User: My target is a bacterial phosphohydrolase: MKTEIGKTYLVKKDILGLTKDELWTLVDKGYQAYFGEHNFVFVNDDKVKVFAVLKDGSEEDMQIYHHLDDYFEEVNRENF

My starting antibody Fv is: VH: QVQLQESGPGLVKPSQTLSLTCSFSGFLISTDPSSYGWIRQPSGKGLEWLAYIDYRGIPYYNPSLKSRLTISKDTSKNQVSLKITSVTAADTAVYFCARAGSSFKEYWGQGTLVTVSS VL: DIQMTQSTSSLSASVGDRVTITCRASQRVSLWLAWYQQKPGKAVKLLIYYASSLASGVPSRFSGSGSGTDYTLTISSLQQEDFATYFCQQTYSDHLTFGQGTKLEIK

Structure prediction before any mutation:
Amino acid sequence: MKTEIGKTYLVKKDILGLTKDELWTLVDKGYQAYFGEHNFVFVNDDKVKVFAVLKDGSEEDMQIYHHLDDYFEEVNRENF
Amino acid sequence: QVQLQESGPGLVKPSQTLSLTCSFSGFLISTDPSSYGWIRQPSGKGLEWLAYIDYRGIPYYNPSLKSRLTISKDTSKNQVSLKITSVTAADTAVYFCARAGSSFKEYWGQGTLVTVSS
Amino acid sequence: DIQMTQSTSSLSASVGDRVTITCRASQRVSLWLAWYQQKPGKAVKLLIYYASSLASGVPSRFSGSGSGTDYTLTISSLQQEDFATYFCQQTYSDHLTFGQGTKLEIK
Repeated sequence: MKTEIGKTYLVKKDILGLTKDELWTLVDKGYQAYFGEHNFVFVNDDKVKVFAVLKDGSEEDMQIYHHLDDYFEEVNRENF
Repeated sequence: QVQLQESGPGLVKPSQTLSLTCSFSGFLISTDPSSYGWIRQPSGKGLEWLAYIDYRGIPYYNPSLKSRLTISKDTSKNQVSLKITSVTAADTAVYFCARAGSSFKEYWGQGTLVTVSS
Repeated sequence: DIQMTQSTSSLSASVGDRVTITCRASQRVSLWLAWYQQKPGKAVKLLIYYASSLASGVPSRFSGSGSGTDYTLTISSLQQEDFATYFCQQTYSDHLTFGQGTKLEIK
């Protein structure tokens, strides 16, 4: 699964400070080499922002990063 | 508690090699998925990034200085070191080490002054 | 490399004043910009990350804003303990760069 900026996701399992069954929109993502980290910025309907990190040097984090479809399901906001 | 402590010679003569060591406590660099870097600040001036070494041990250097810099990691001593060859008075500065834990959680040492003087 | 410019090297203000410090990047850094506080004899302290997000333990009188190449740090009501030098840093590229610093002096 490849996350896309501007898409809204249903959380399937607790991850990165996001709770199962919540809806979050990805507003930014990137990689910061000095920190060795993949960054994700999510916003919900209440305008709460979550800044999430998966570390390049962590085996656990890279398992999560390569299996994001275990945690997220893309939803169509037009149907809600 | 994560702590970083710089150690250096205090005084170095021109043309010599400056050696600096950063010692870490509260964690082991062998298992830390972070980068470690060196920054310096001449008296009354801004911060200048020098080098960092990533979790894989790959070094990255400031391009303007890279021919003079060597950064290394010694996991057995839990230390990161920086060498600067052929020093001049322009290398007089406070030298800081830093651990790049994350973009919202960094750790810096308090700095060690190095003076280059005859 | 991306150059960071803080056009003001020194700034004087009184306790209670609103203070704004600016930082300009030579190219877009896309909100990957941090602000740091430096006091003599103390470790450098992260204030703001991702241009506007407040680091843990930082008082709410500090705020960050900006986009593209132009960024600001604001102290809404200056306190005596805010006497320090403030640096911006871009974290967008592999080659980190800092602004020259702005020294905040309390009148």

Where do they meet?

Model: The modelled site spans target strands carrying D28, Q32, E37, N39, F51 and K55, helical A33, Y34 and F35, and loop residues D56 and G57. Numbering is sequential along each chain, and residues without a heavy-chain or light-chain label are the target's. Every structure and outcome here comes from computation, not experiment.

User: Heavy-chain G37 grazes Y34, and light-chain L96 rests against it. Tell me what heavy-chain G37Q with light-chain L96R does to affinity.

Model: It sharply lowers predicted affinity, and no reliable pose emerges. Larger polar side chains may crowd Y34.

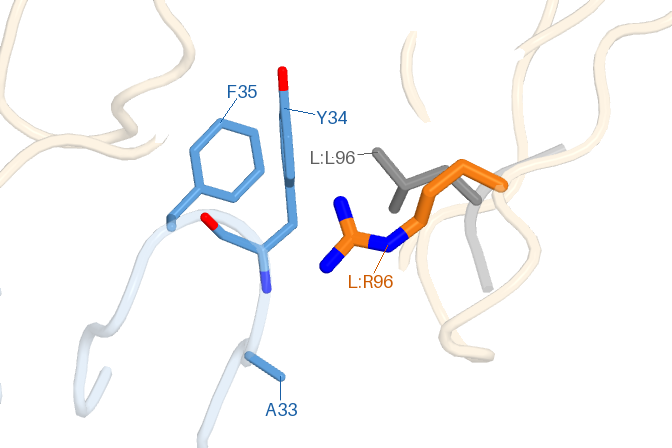
Light-chain L96R, overlaid on the earlier pose near A33, Y34 and F35, with the old side chain gray, the new orange and target residues blue. The close-ups each come from a single predicted structure, whose polar contacts are dashed; the description keeps to bonds found in a majority of the models.

User: Heavy-chain A100 contacts Y34 and F35; light-chain W32 contacts Q32, N39 and F51. Should heavy-chain A100I with light-chain W32N bind worse than the running best?

Model: Yes, far worse in the prediction, with no settled placement. Isoleucine may overfill a tight space, while asparagine gives up a broad aromatic surface.

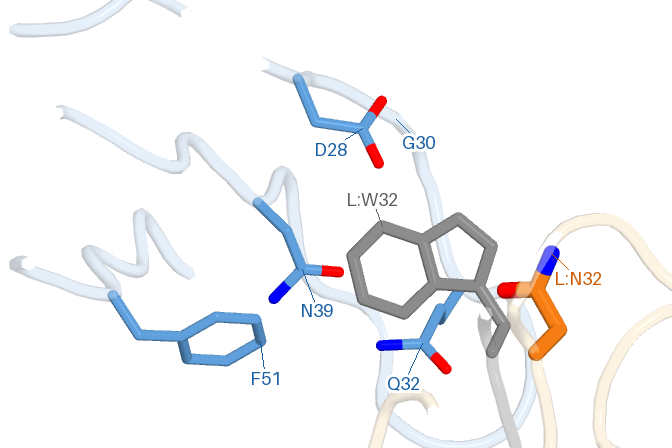
Light-chain W32N, overlaid on the earlier pose near Q32, N39 and F51.

User: Heavy-chain Y55 hydrogen-bonds to D56 and lies against D56 and G57. Does heavy-chain Y55H, with heavy-chain A100L beside Y34 and F35, make a stronger partner?

Model: No, a much weaker one is predicted, without a dependable pose. Both variants enlarging heavy-chain A100 fare badly, suggesting limited room, though neither isolates that change.

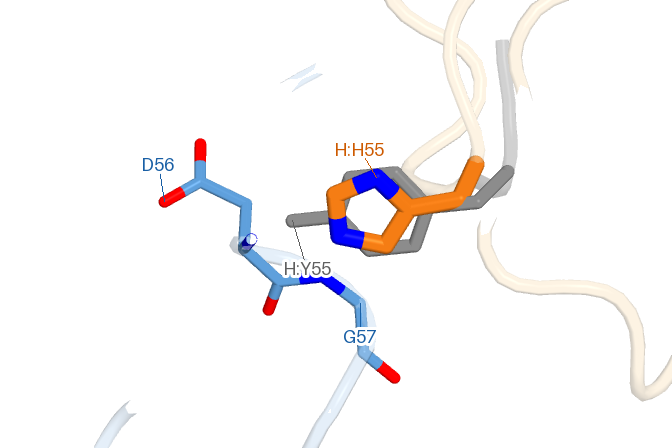
Heavy-chain Y55H with D56 and G57.

User: Heavy-chain P33 contacts K55 and G57, heavy-chain S103 touches F35 and hydrogen-bonds to E37, and light-chain W32 covers Q32, N39 and F51. Should I expect heavy-chain P33K and S103R with light-chain W32F to boost binding?

Model: Yes, a boost is predicted, and this becomes the running best. The pose shifts: the arginine keeps F35 and forms a salt bridge with E37, the phenylalanine meets N39 and V41, and the lysine only brushes G57. Charge pairing and new A33 contacts may outweigh lost F51 packing, but the credit cannot be divided.

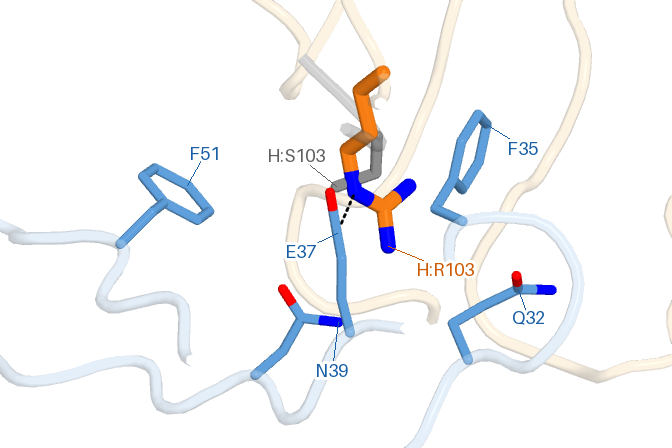
Heavy-chain S103R with F35, E37 and N39.

User: Heavy-chain Y52 lies against A33 and Y34; heavy-chain S102 skims F35, E37 and K55. What do heavy-chain Y52K and S102M do to affinity?

Model: They greatly lower computed affinity and leave the pose uncertain. Flexible lysine probably cannot replace a flat ring against Y34.

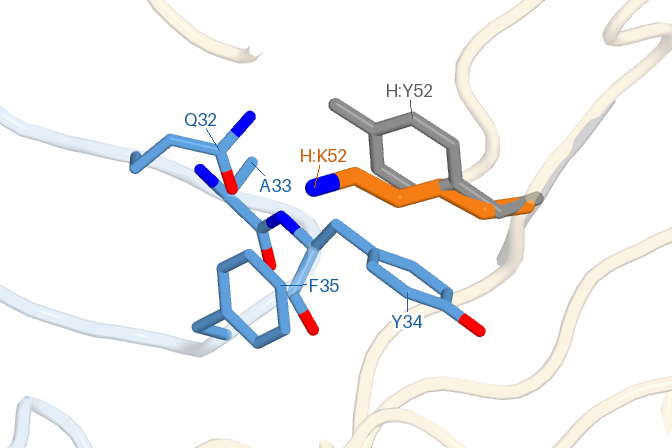
Heavy-chain Y52K, overlaid on the earlier pose near A33 and Y34.

User: Should heavy-chain Y52V and R103K, replacing that ring and the arginine paired with E37, bind worse than the running best?

Model: Yes, predicted binding is far worse, with no trustworthy structure. Valine may be too short to cover A33 and Y34, although the lysine could also contribute.

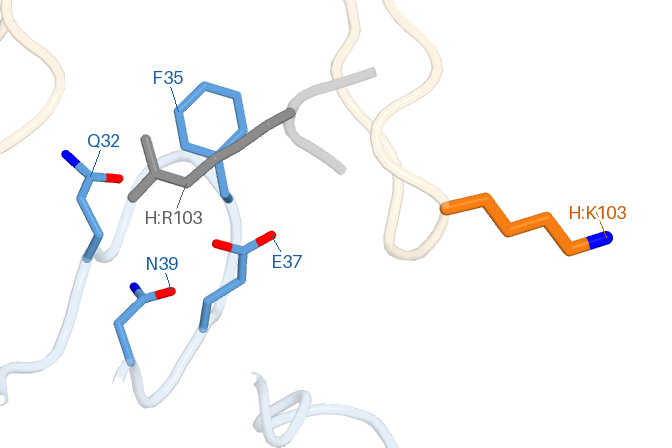
Heavy-chain R103K, overlaid on the earlier pose near F35 and E37.

User: Heavy-chain Y36 hardly reaches Y34. Does heavy-chain Y36W with the same heavy-chain R103K make a stronger partner?

Model: No, a roughly equivalent one is predicted, so neither substitution is kept. The tryptophan has no stable contact and the lysine just grazes E37, but heavy-chain R56 gains a salt bridge with D56, perhaps compensating. This points toward heavy-chain Y52V as the previous variant's main problem.

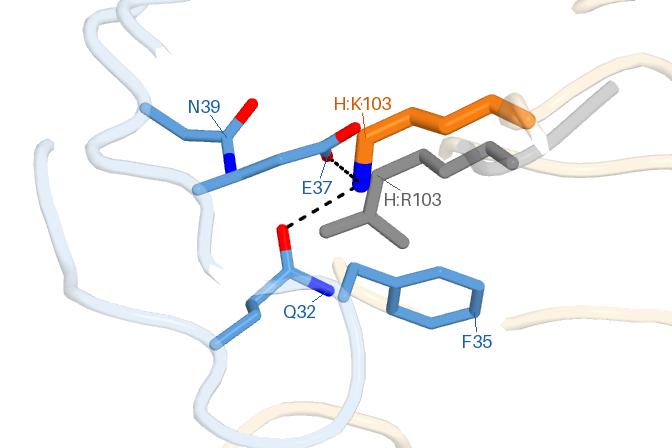
Heavy-chain R103K with F35 and E37.

User: Heavy-chain Y52 and light-chain L96 both press against Y34. Should I expect a boost from heavy-chain Y52N with light-chain L96F?

Model: No, expect a steep decline, with no convincing pose. Losing the tyrosine ring is again a plausible cause, and phenylalanine might crowd Y34.

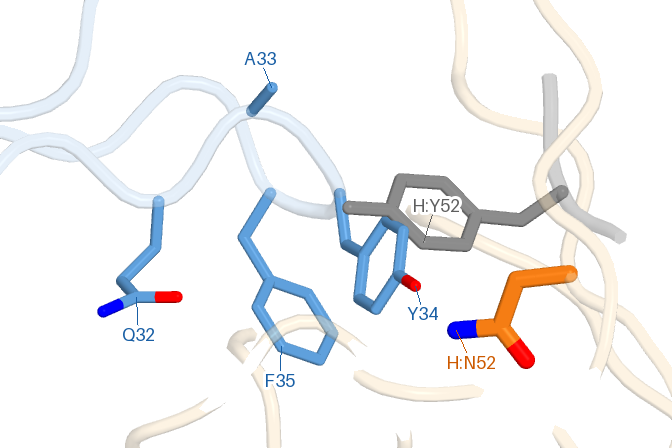
Heavy-chain Y52N with A33 and Y34.

User: Light-chain S30 hydrogen-bonds to D28, and light-chain L31 contacts K49 and F51. Tell me what light-chain S30G and L31I do to affinity.

Model: They raise predicted affinity, and both join the running best. The glycine scarcely meets D28, but the isoleucine makes a backbone hydrogen bond to it and nestles against D28, V41 and F51. Light-chain F32 trades V41 for K29 and G30. Glycine's flexibility and isoleucine's branching may together seat the loop better along the strands.

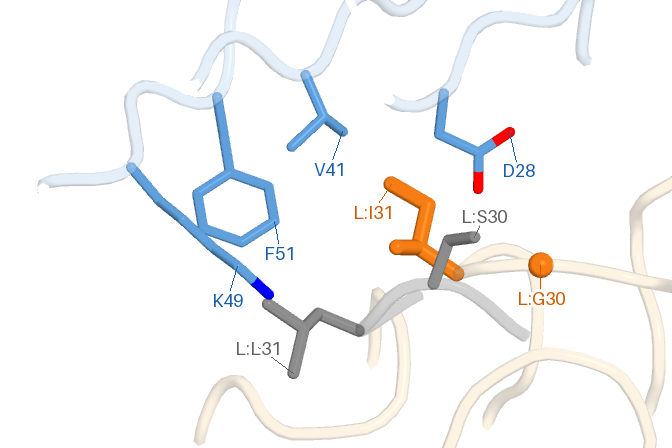
Light-chain L31I and S30G with D28, V41, K49 and F51.

User: Light-chain Y50 hydrogen-bonds to N39 and leans on F51; heavy-chain S102 still skims F35, E37 and K55. Should heavy-chain S102L with light-chain Y50S bind worse?

Model: Yes, modelled binding is worse than the running best's. The leucine finds no lasting contact, and the new serine hardly reaches F51. Lost aromatic packing may be responsible, along with a lost backbone hydrogen bond from heavy-chain G101 to K55.

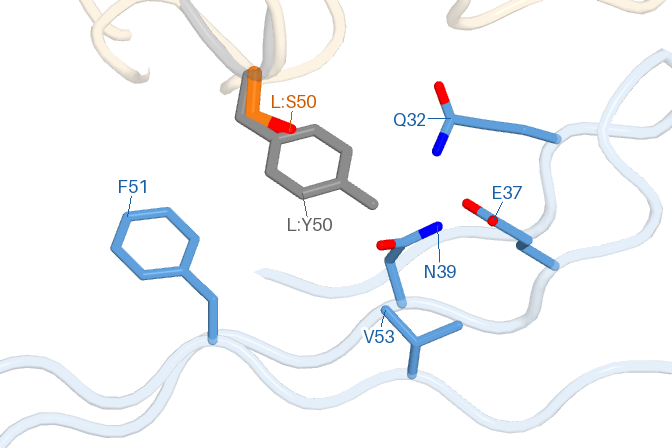
Light-chain Y50S with E37, N39 and F51.

User: Heavy-chain S35 hydrogen-bonds to the Y34 backbone, heavy-chain R99 brushes Y34, and heavy-chain S102 keeps its faint contacts. Do heavy-chain S35K, R99K and S102R make a stronger partner?

Model: No, a far weaker one is predicted, and its placement is unresolved. Long, charged side chains may not fit where the serines sit.

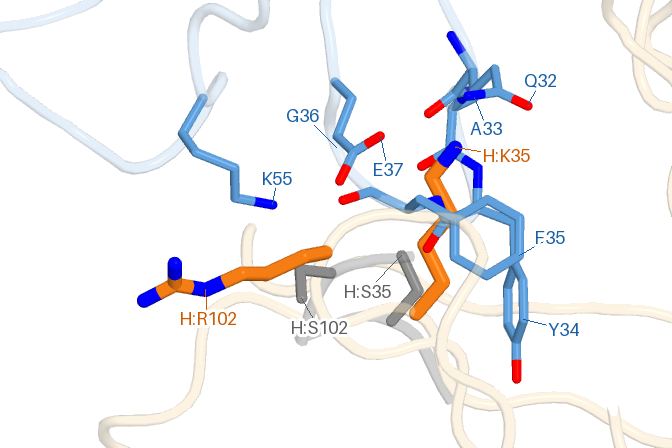
Heavy-chain S35K and S102R, overlaid on the earlier pose near Y34, F35, E37 and K55.

User: Heavy-chain Y52N and light-chain Y50H replace the tyrosines facing Y34 and F51, respectively. Should I expect a boost?

Model: No, expect a large decline, again without a reliable pose. Every variant replacing heavy-chain Y52 falls sharply, suggesting its ring matters, though each carries another substitution.

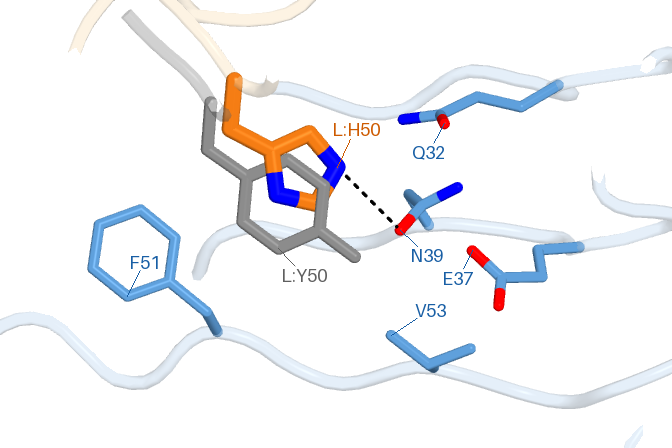
Light-chain Y50H with E37, N39 and F51.

User: Heavy-chain R103 now touches F35 and makes a backbone hydrogen bond to E37; light-chain F32 contacts K29, G30, Q32 and N39. What does heavy-chain R103E with light-chain F32Y do to affinity?

Model: It lowers predicted affinity substantially. In a shifted pose, the glutamate pairs with K55, the tyrosine meets N39 and V53, and heavy-chain Y55 loses its hydrogen bond to D56 and its G57 contact. Repulsion between the glutamate and E37 may drive the rearrangement.

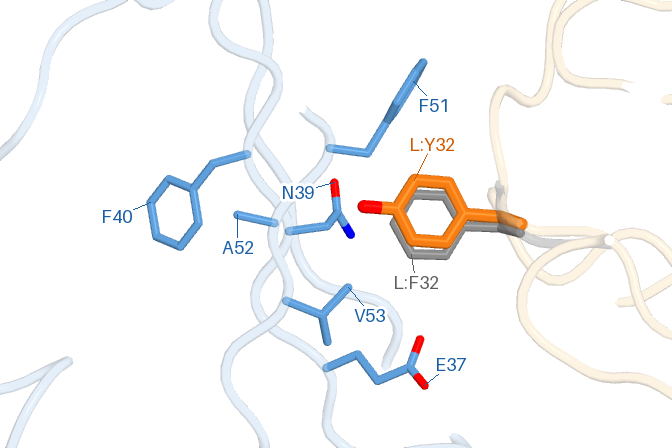
Light-chain F32Y near N39 and V53, with the old binder overlaid on the new pose.

User: Neither heavy-chain D54 nor light-chain S53 touches the target consistently. Should heavy-chain D54T with light-chain S53I bind worse than the running best?

Model: No, it is predicted to bind better, and both substitutions carry forward. The isoleucine reaches F51, while the threonine grazes A33. Heavy-chain S102 gains a backbone-to-backbone hydrogen bond with F35, and heavy-chain R103 trades F35 for V53. Covering hydrophobic F51 plausibly helps, but so might removing the aspartate's charge.

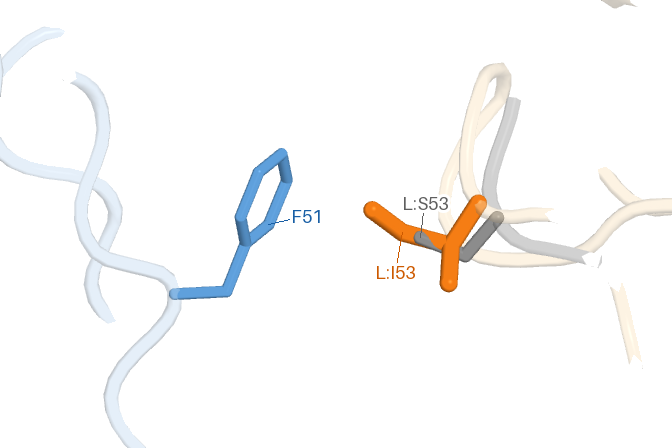
Light-chain S53I with F51.

User: Heavy-chain S102 now hydrogen-bonds to F35 and E37 and contacts K55; light-chain R28 forms a salt bridge with D28. Does heavy-chain S102K with light-chain R28Q make a stronger partner?

Model: No, a much weaker one is expected. Neither new residue holds a target contact, so the lost hydrogen bonds and charge pair are the likely cost.

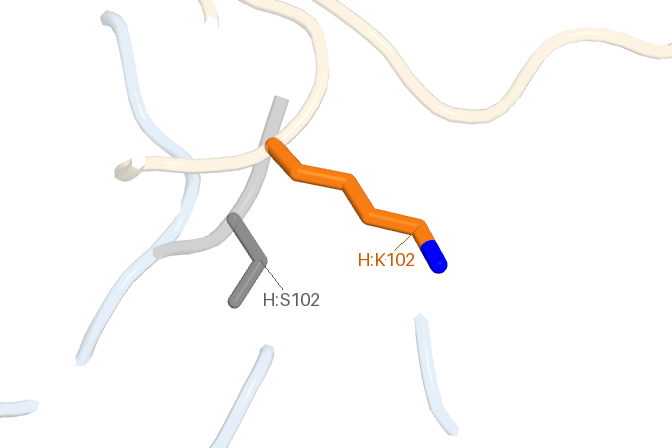
Heavy-chain S102K, with the old binder overlaid on the new pose.

User: Which design is best overall?

Model: The one carrying heavy-chain P33K, D54T and S103R with light-chain S30G, L31I, W32F and S53I. It is predicted to bind far better than the start, with a confidently modelled interface.

Its sequence is: VH: QVQLQESGPGLVKPSQTLSLTCSFSGFLISTDKSSYGWIRQPSGKGLEWLAYITYRGIPYYNPSLKSRLTISKDTSKNQVSLKITSVTAADTAVYFCARAGSRFKEYWGQGTLVTVSS VL: DIQMTQSTSSLSASVGDRVTITCRASQRVGIFLAWYQQKPGKAVKLLIYYASILASGVPSRFSGSGSGTDYTLTISSLQQEDFATYFCQQTYSDHLTFGQGTKLEIK

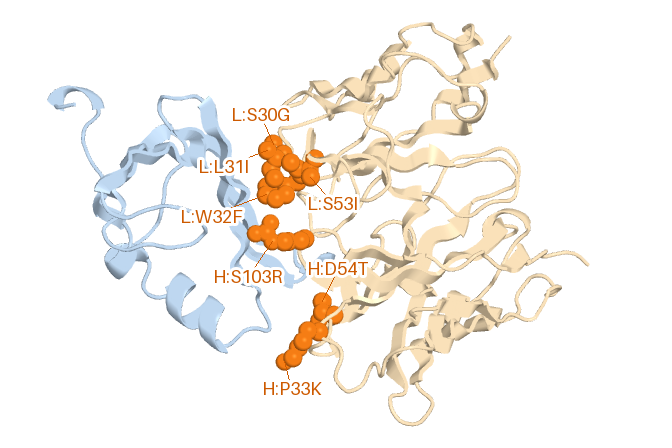
The final complex, with the target pale blue, the binder pale orange and side chains differing from the start as orange spheres.

User: What does this target want from a binder?

Model: Around Y34 and F35, the predictions favor aromatic heavy-chain Y52 and F104, small heavy-chain S35 and A100, and compact light-chain T91 and L96. Near E37 they favor hydrogen bonding from heavy-chain S102 and R103, with heavy-chain Y55 holding the D56 loop. Along the strands, they favor hydrophobic or aromatic light-chain I31, F32, Y50 and I53, plus positive light-chain R28 opposite D28.

They disfavor added bulk at the small positions beside Y34, losing the ring of heavy-chain Y52, enlarging heavy-chain S102, and an acid in place of heavy-chain R103. Because every variant combines substitutions, these preferences remain inferences.